# Nanobody edits against a HicA family toxin

Target, a type II toxin-antitoxin system HicA family toxin from Xanthomonadales: MVRERPVTDREFKAVLKALGFVGRPQKGTSHELWVCGEGKDYRRVTVDAHHAPYHRQLLKLMLHDAGLSKDQFFRLLDRL

Starting nanobody (VHH): EVQLVESGGGLVQAGGSLRLSCVASGIISDDNIMAWYRQPPGNERDWVATILDDLTFYADSVKGRFTVSRDNAKNTLYLQMNSLEPEDTATYYCWDFNRNIWGQGTLVTVSS

Predicted structure:
């Protein structure tokens, strides 16, 4: 059973790396664009260190963009 | 120290199948995040598949054609590759994410 908790930007990015996302910093901003896949399965997640730690609604939106369930995410994170 | 050794690569015609193996010198458990990556000639290393316990994840380019699995009794990670295409030509590496160790790679060449 996975318990939800606040997630740092570093933790979120570690999970993205395990799933093949590649980060692309944006010039002149605190956010990074993390991308994975091609075509209709292309996924992109904006990771903004300024808004970390991520919790509840923001975490839910980021997970949706990454194509992950909360359970999948925390199961992966717990192994890092 | 845990070491990973890939095998099973070779030359295969388009439409063919291969099964790659990655044997660990130490114990691999369901708690380990294990992955396959590939490096096409002259290109960067691309993610292929990840396995954690009963969860599997695949790059779009290989979904439905490749299956990752493991046999903990043999400390072995597998990649079953079906319906191979010339674009699958690459050196395939296994990766233990938790320990951050890579194998030496096994070359797969898919001819048209």
């Amino acid at each position: 059973m996975v318990r939800e908790r606040p997630v740092t930007d570093r933790e979120f990015k570690a999970v993205l790396k395990a799933l093949g996302f590649v980060g692309r910093p944006q010039k002149g901003t605190s956010h990074e664009l993390w991308v994975c896949g091609e075509g209709k399965d292309y996924r992109r997640v904006t990771v903004d260190a300024h808004h970390a730690p991520y919790h509840r609604q923001l975490l839910k939106l980021m997970l949706h963009d990454a194509g992950l369930s909360k359970d999948q995410f925390f199961r992966l994170l717990d192994r890092l | 120290e845990v070491q990973l050794v890939e095998s099973g690569g070779g030359l295969v015609q388009a439409g063919g199948s291969l099964r790659l193996s990655c044997v660990a010198s130490g114990i691999i458990s369901d708690d380990n995040i294990m992955a396959w990556y590939r490096q096409p000639p002259g290109n960067e290393r691309d993610w292929v598949a990840t396995i954690l316990d009963d969860l599997t994840f695949y790059a779009d380019s290989v979904k439905g054609r490749f299956t990752v699995s493991r046999d903990n009794a043999k400390n072995t990670l597998y990649l079953q590759m079906n319906s191979l295409e010339p674009e699958d030509t690459a050196t395939y590496y296994c990766w233990d994410f938790n320990r951050n160790i890579w194998g030496q790679g096994t070359l797969v060449t898919v001819s048209s």

The site is largely helical. The target presents a nonpolar surface made of Ala18, Leu19, Leu68, Leu76 and Leu80, bordered by Lys17, Gln72, Arg75 and Arg79. Gly20, Cys36 and Asp41 complete it. The starting binder meets this site with all three CDRs and with framework residues Trp47 and Asp60. Numbering is sequential along each chain, not by an antibody scheme.

Every structure and outcome here is computed, and none is measured. Each variant is compared with the parent sequence, meaning the best design up to that point.

## 1. p.Leu55Lys

Adding p.Leu55Lys to the binder should make binding weaker. In CDR2, Leu55 rests against target Gln72 and Arg75, whereas the variant cannot be placed reliably on the target. Lysine probably gives up that nonpolar fit while bringing a positive charge next to the arginine. The parent sequence stays.

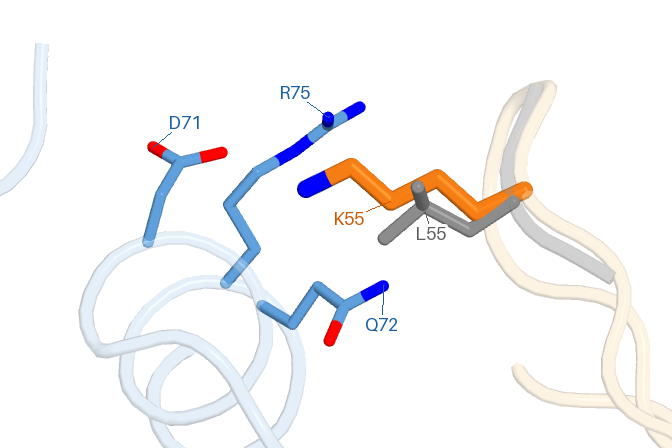
Binder edit p.Leu55Lys, superposed near target Asp71, Gln72 and Arg75, with the old side chain gray, the new one orange and target residues blue. In every panel, a dashed line is a polar contact in that particular model; the description keeps to bonds found in a majority of the models.

## 2. p.Ile33Arg and p.Phe57Ile

Owing to p.Ile33Arg and p.Phe57Ile, the complex is predicted to weaken. Ile33 in CDR1 covers target Leu76 and Leu80, and Phe57 in CDR2 spans target Leu19, Leu68, Gln72 and Leu76. The variant's position is uncertain. A charge among leucines or the loss of the broad ring could each be responsible. Neither edit is kept.

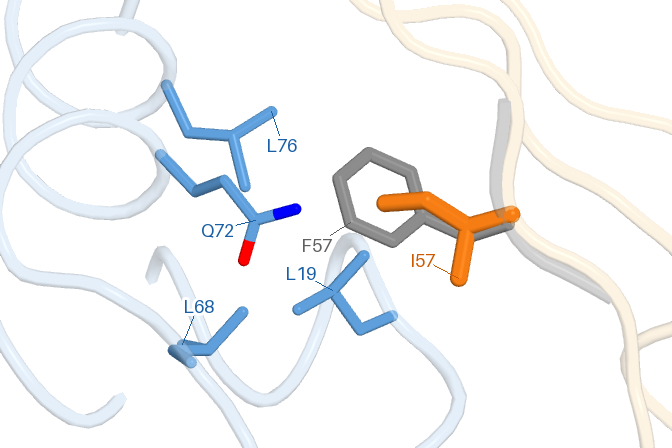
Binder edit p.Phe57Ile, superposed near target Leu19, Leu68, Gln72 and Leu76.

## 3. p.Asn98Lys

With p.Asn98Lys, the modelled association of this binder with the target seems to improve. Asn98 in CDR3 only grazes target Arg79, and the lysine has no lasting contact with the target, so the contacts do not explain the gain. The edit joins the parent sequence.

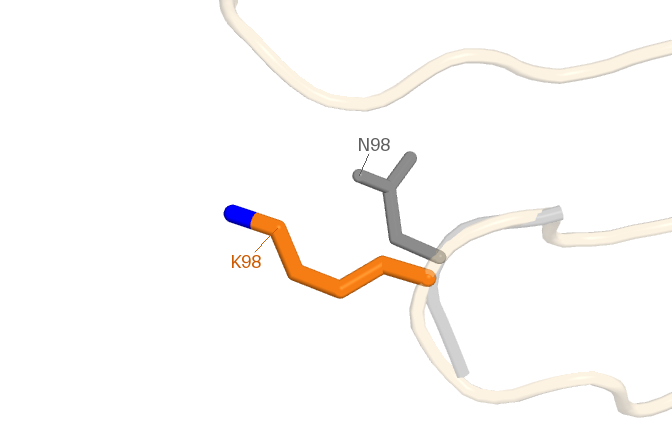
Binder edit p.Asn98Lys, superposed, with no target residue close enough to be drawn.

## 4. p.Asp31Gly

For this binder, p.Asp31Gly is predicted to be about binding-neutral. Asp31 in CDR1 forms a salt bridge with target Arg79 in the starting model, but only brushes it in the current parent sequence. Glycine does the same, suggesting that the carboxylate contributes little here. The edit is not adopted.

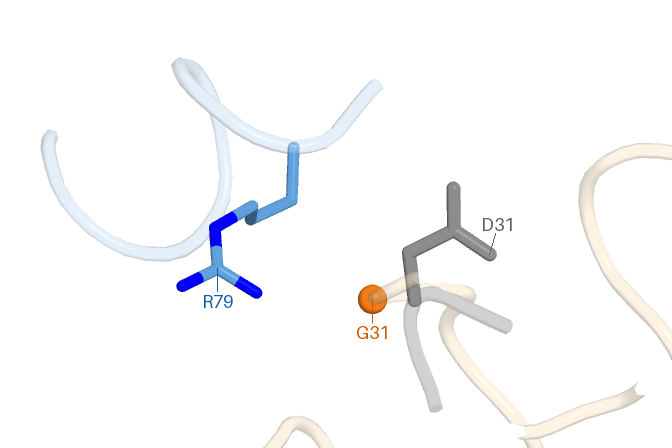
Binder edit p.Asp31Gly beside target Arg79.

## 5. p.Ile33Arg and p.Leu55Gly

Adding p.Ile33Arg and p.Leu55Gly should make binding much weaker. In the parent sequence, Ile33 lies against target Ala18, Leu76 and Leu80, and Leu55 against target Arg75. No dependable binding geometry emerges for the variant. Arginine puts a charge on a nonpolar patch and glycine removes a packing side chain, so either could be costly. Both are dropped.

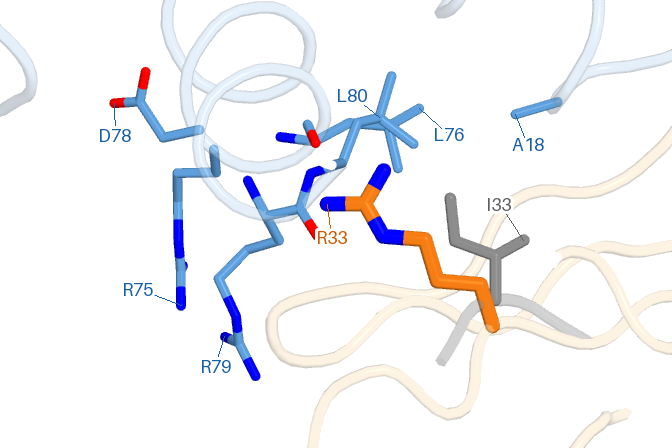
Binder edit p.Ile33Arg, superposed near target Ala18, Leu76, Arg79 and Leu80.

## 6. p.Ser29Thr

After p.Ser29Thr, the computed complex stays about as stable as before. Neither serine nor threonine at this CDR1 position keeps in touch with the target, so the extra methyl group apparently has nothing to gain or disturb. The parent sequence is unchanged.

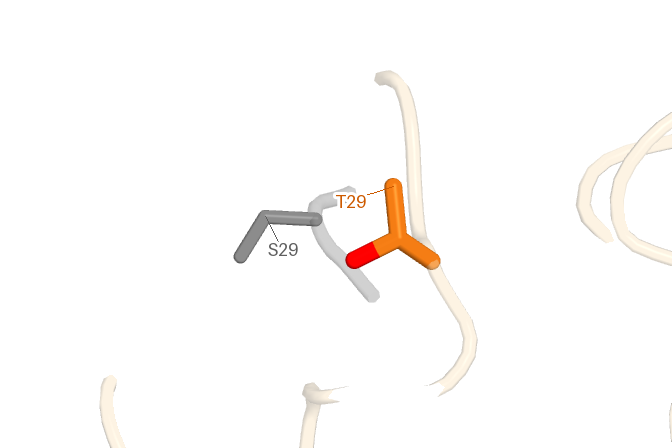
Binder edit p.Ser29Thr, with no target residue within drawing range.

## 7. p.Leu55Tyr

With p.Leu55Tyr, the predicted association deteriorates sharply. Leucine sits against target Arg75, while the tyrosine variant has no well-defined placement. Aromatic rings can stack on arginine, but this one may be too long and rigid for the space beside the helix. Leu55 is retained.

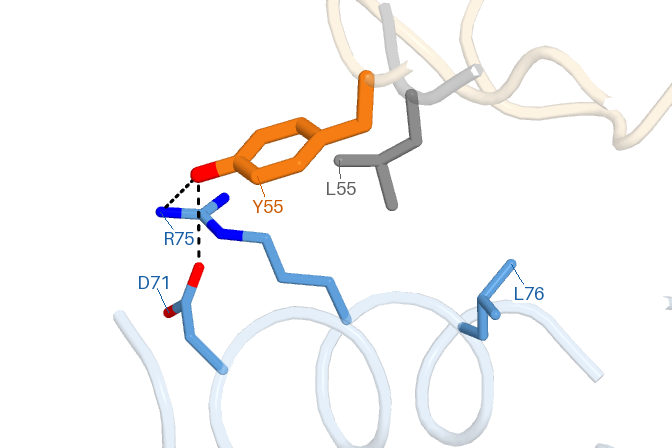
Binder edit p.Leu55Tyr near target Asp71, Arg75 and Leu76.

## 8. p.Asp30Ser, p.Leu52Pro and p.Asp53Tyr

For this binder, p.Asp30Ser, p.Leu52Pro and p.Asp53Tyr together are expected to hinder binding greatly. Asp30 in CDR1 has no stable target contact. In CDR2, Leu52 leans on target Leu76 and Arg79, and Asp53 forms a salt bridge with that arginine.

The variant's placement is unreliable. Proline may distort the loop and tyrosine cannot supply the negative charge, though their separate effects are unknown. None of the edits is kept.

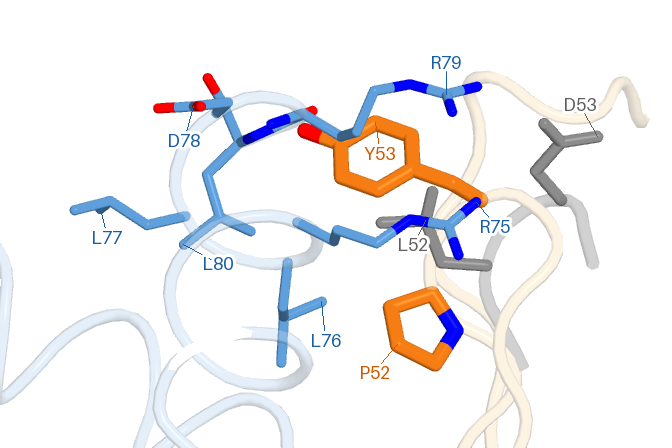
Binder edits p.Asp53Tyr and p.Leu52Pro, superposed near target Arg75, Leu76, Arg79 and Leu80.

## 9. p.Ile33Trp, p.Asp53Tyr and p.Phe97Trp

Adding p.Ile33Trp, p.Asp53Tyr and p.Phe97Trp should make binding far weaker. Ile33 and the CDR3 residue Phe97 both contact target Ala18 and Leu80, with Phe97 also reaching target Lys17. The variant does not settle convincingly on the site. Two tryptophans may overcrowd this shared patch, and tyrosine again forfeits the Asp53 salt bridge to target Arg79. The parent sequence stands.

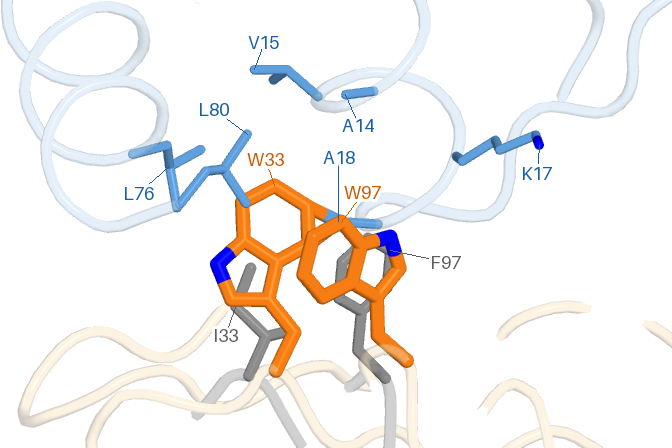
Binder edits p.Ile33Trp and p.Phe97Trp near target Lys17, Ala18, Leu76 and Leu80.

## 10. p.Asp31Gly and p.Leu52Val

Owing to p.Asp31Gly and p.Leu52Val, the modelled complex strengthens. Position 31 skims target Arg79 before and after. Valine at position 52 keeps leucine's contact with target Arg79 but loses the one with Leu76, which offers no obvious reason for a gain. Since p.Asp31Gly alone is about neutral in variant 4, the benefit may come from valine or from the pairing. Both edits carry forward.

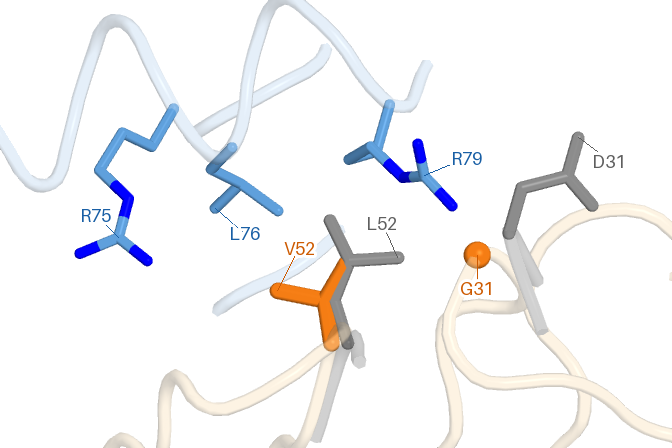
Binder edits p.Leu52Val and p.Asp31Gly near target Arg75, Leu76 and Arg79.

## 11. p.Thr50Ile

With p.Thr50Ile, the association seems to deteriorate severely in the prediction. Thr50 in CDR2 hydrogen-bonds to the backbone of target Ala18 and nestles against Leu19. The isoleucine variant cannot be positioned with confidence. Isoleucine is branched like threonine but is larger and lacks the hydroxyl, so it probably crowds the spot and leaves the target backbone without its partner. Thr50 stays.

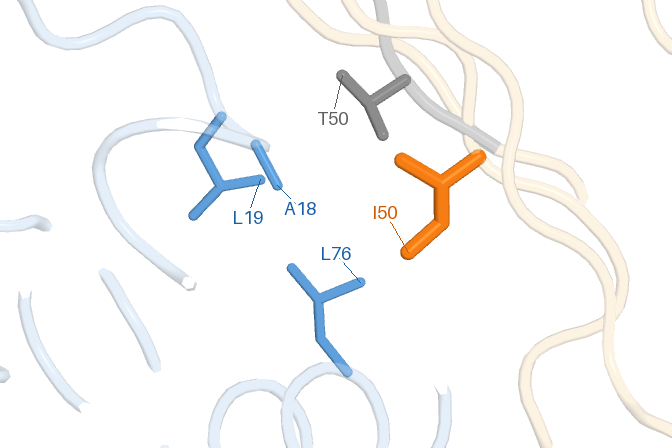
Binder edit p.Thr50Ile near target Ala18, Leu19 and Leu76.

## 12. p.Asp53Glu

For this binder, p.Asp53Glu is computed to be roughly binding-neutral. Both acids lie against target Arg79 and form a salt bridge with it. The charge is preserved, and the extra methylene brings no new partner in this setting. The parent sequence keeps aspartate.

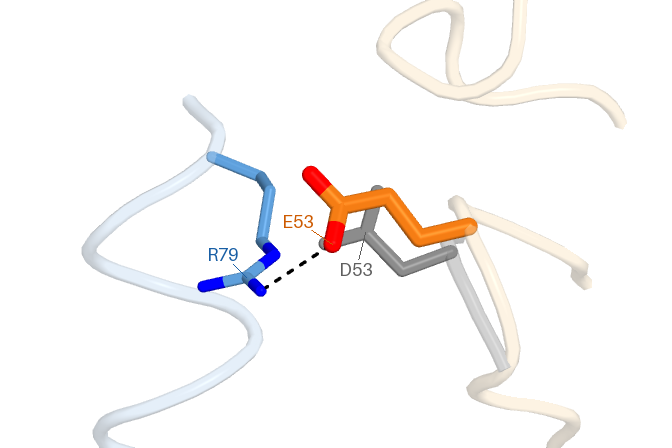
Binder edit p.Asp53Glu beside target Arg79.

## 13. p.Asp53Glu, p.Phe97Ala and p.Arg99Lys

Adding p.Asp53Glu, p.Phe97Ala and p.Arg99Lys should make binding tighter. Glu53 now forms salt bridges with both target Arg75 and Arg79, where aspartate pairs only with Arg79. Ala97 gives up the ring's packing against target Lys17, Ala18 and Leu80, retaining just a light touch on Leu80. Position 99 in CDR3 has no persistent contact with either side chain.

Elsewhere, binder Ile33 gains contact with target Arg79, Leu55 with target Gln72, and Trp95 with target Ala18. The binder's framework loses a salt bridge from Asp60 to target Arg43 and a backbone hydrogen bond from Ser61 to target Asp41. It also sheds a close approach of like charges between Asp46 and target Glu38.

Removing the ring may let the binder reseat, but no single edit can be credited, and p.Asp53Glu alone is about neutral in variant 12. All three enter the parent sequence.

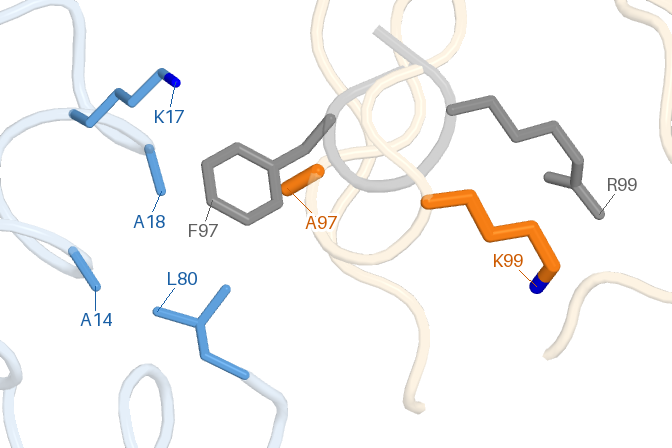
Binder edits p.Phe97Ala and p.Arg99Lys, with target Ala14, Lys17, Ala18 and Leu80.

## 14. p.Val52Leu

Owing to p.Val52Leu, the complex is expected to strengthen. In the current parent sequence, valine contacts target Leu76 and Arg79. The longer leucine keeps both and also reaches Arg75, probably filling the space between the arginines more fully. Because this reverses an edit from variant 10, the preferred size appears to depend on the surrounding residues. Leu52 is carried forward.

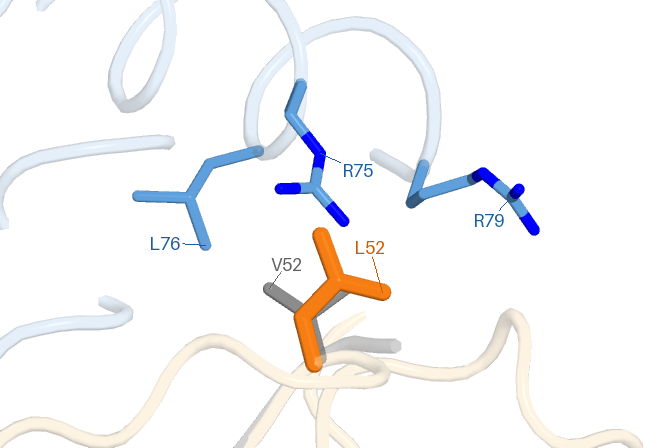
Binder edit p.Val52Leu near target Arg75, Leu76 and Arg79.

## 15. p.Leu55Ser

With p.Leu55Ser, the modelled association deteriorates greatly. Serine makes a hydrogen bond to target Arg75 but loses leucine's packing against Gln72 and Arg75. Taken with the lysine and tyrosine variants, this suggests that the position needs a medium-sized nonpolar side chain, even though its target neighbors are polar. The edit is discarded.

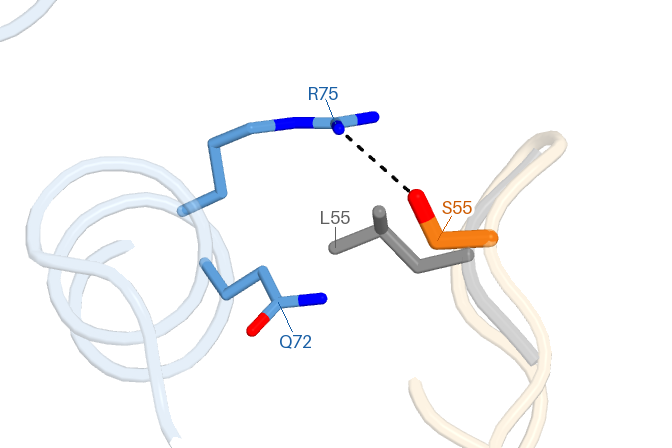
Binder edit p.Leu55Ser beside target Gln72 and Arg75.

## 16. p.Gly31Gln, p.Phe57Ser and p.Asn100Glu

For this binder, p.Gly31Gln, p.Phe57Ser and p.Asn100Glu together are predicted to hinder binding severely. Gln31 keeps glycine's backbone hydrogen bond to target Arg79 and adds a side-chain hydrogen bond and packing there. In CDR3, Glu100 turns asparagine's marginal contact with target Lys17 into a salt bridge.

Ser57, however, hardly reaches target Leu19, whereas phenylalanine covers Leu19, Leu68, Gln72 and Leu76. Losing that nonpolar cover plausibly outweighs the new polar contacts, although the edits are not tested separately. The parent sequence remains.

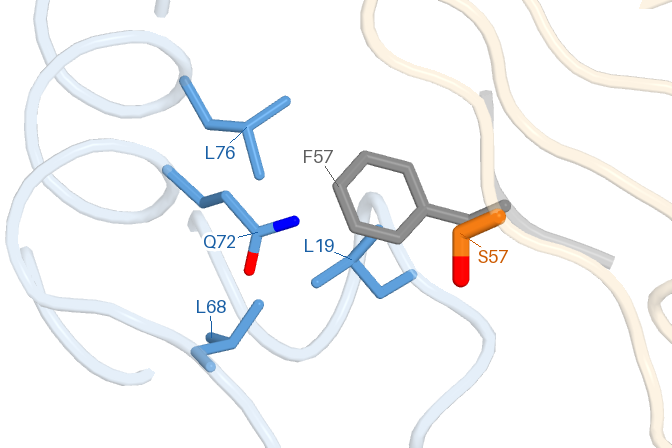
Binder edit p.Phe57Ser near target Leu19, Leu68, Gln72 and Leu76.

## 17. p.Leu52Val and p.Asn100Gly

Adding p.Leu52Val and p.Asn100Gly should make binding weaker. Valine holds on to target Leu76 and Arg79 but loses Arg75, and glycine gives up asparagine's faint contact with target Lys17. The result agrees with the preference for leucine in variant 14, though glycine may also contribute. Neither edit is adopted.

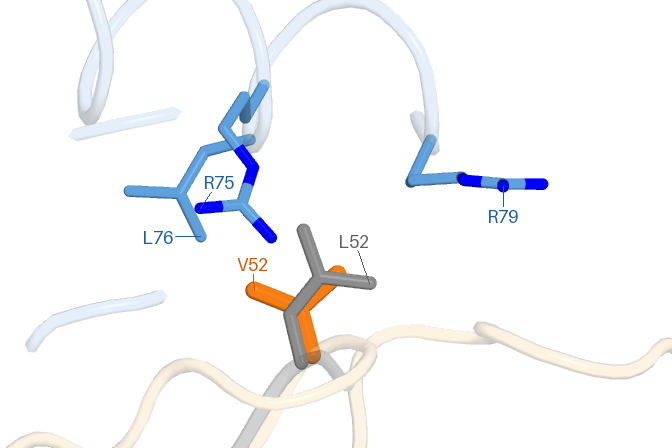
Binder edit p.Leu52Val near target Arg75, Leu76 and Arg79.

## 18. p.Asp54Tyr, p.Leu55Gln and p.Lys98Glu

Owing to p.Asp54Tyr, p.Leu55Gln and p.Lys98Glu, the computed complex weakens substantially. In CDR2, Tyr54 loses aspartate's salt bridge to target Arg75, and Gln55 only grazes Gln72 and Arg75 where leucine fits against them. Glu98 loses lysine's slight contact with target Arg79 and Leu80.

Binder Thr50 also stops packing against target Leu19, and Phe57 against target Leu68 and Gln72. CDR2 appears to loosen as a whole, though the share of each edit is unknown. The parent sequence is kept.

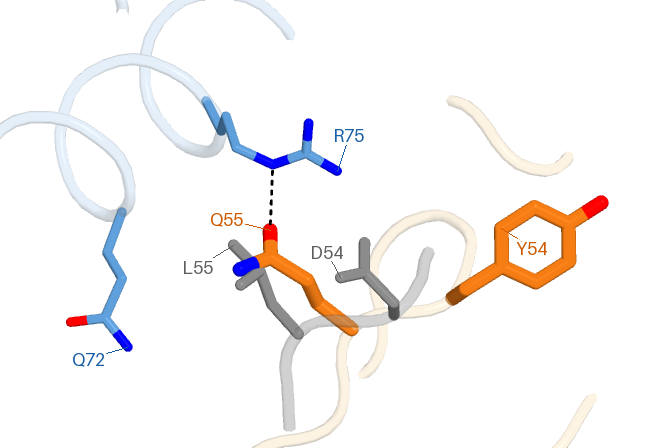
Binder edits p.Leu55Gln and p.Asp54Tyr near target Gln72 and Arg75.

## The resulting design

The best design overall is variant 14: EVQLVESGGGLVQAGGSLRLSCVASGIISDGNIMAWYRQPPGNERDWVATILEDLTFYADSVKGRFTVSRDNAKNTLYLQMNSLEPEDTATYYCWDAKKNIWGQGTLVTVSS

It differs from the start by p.Asp31Gly, p.Asp53Glu, p.Phe97Ala, p.Asn98Lys and p.Arg99Lys. Its predicted binding is far better than the starting design's, and its interface is modelled with confidence.

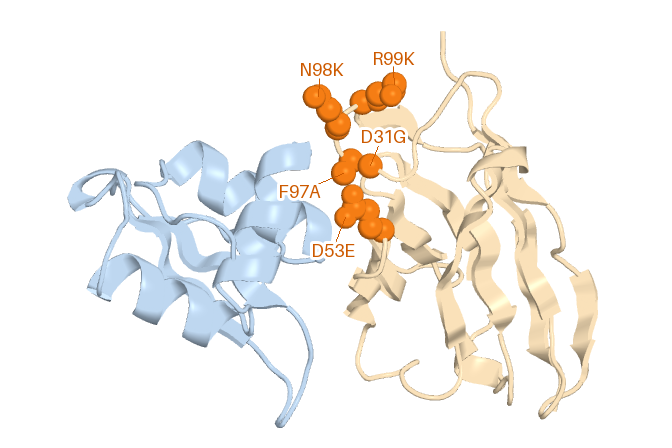
The whole final complex, with the target pale blue, the binder pale orange and side chains that differ from the start as orange spheres.

## What this target wants from a binder

The predictions favor an interface carried mainly by CDR2. At binder position 50 they favor threonine, whose hydroxyl can bond to the backbone of target Ala18. Leucines at 52 and 55 suit the helix bearing target Gln72, Arg75, Leu76 and Arg79, although valine serves at 52 in an earlier setting. Acids at 53 and 54 match the two arginines.

The target's leucine patch appears to suit a broad ring at binder position 57 and a compact aliphatic residue at 33, though both are only edited alongside other positions. In the final model, binder Trp47 covers target Leu19, Gly20 and Cys36, and Trp95 covers target Lys17 and Ala18. Small residues suffice at binder positions 31 and 97.

The predictions disfavor replacing binder Thr50 with isoleucine, or Leu55 with a charged, small polar or aromatic residue. Combinations that put charge or bulk at 33, proline at 52, a smaller residue at 57, or tyrosine in place of either CDR2 acid also fare poorly. In these models, added hydrogen bonds and salt bridges do not make up for lost packing at positions 55 and 57.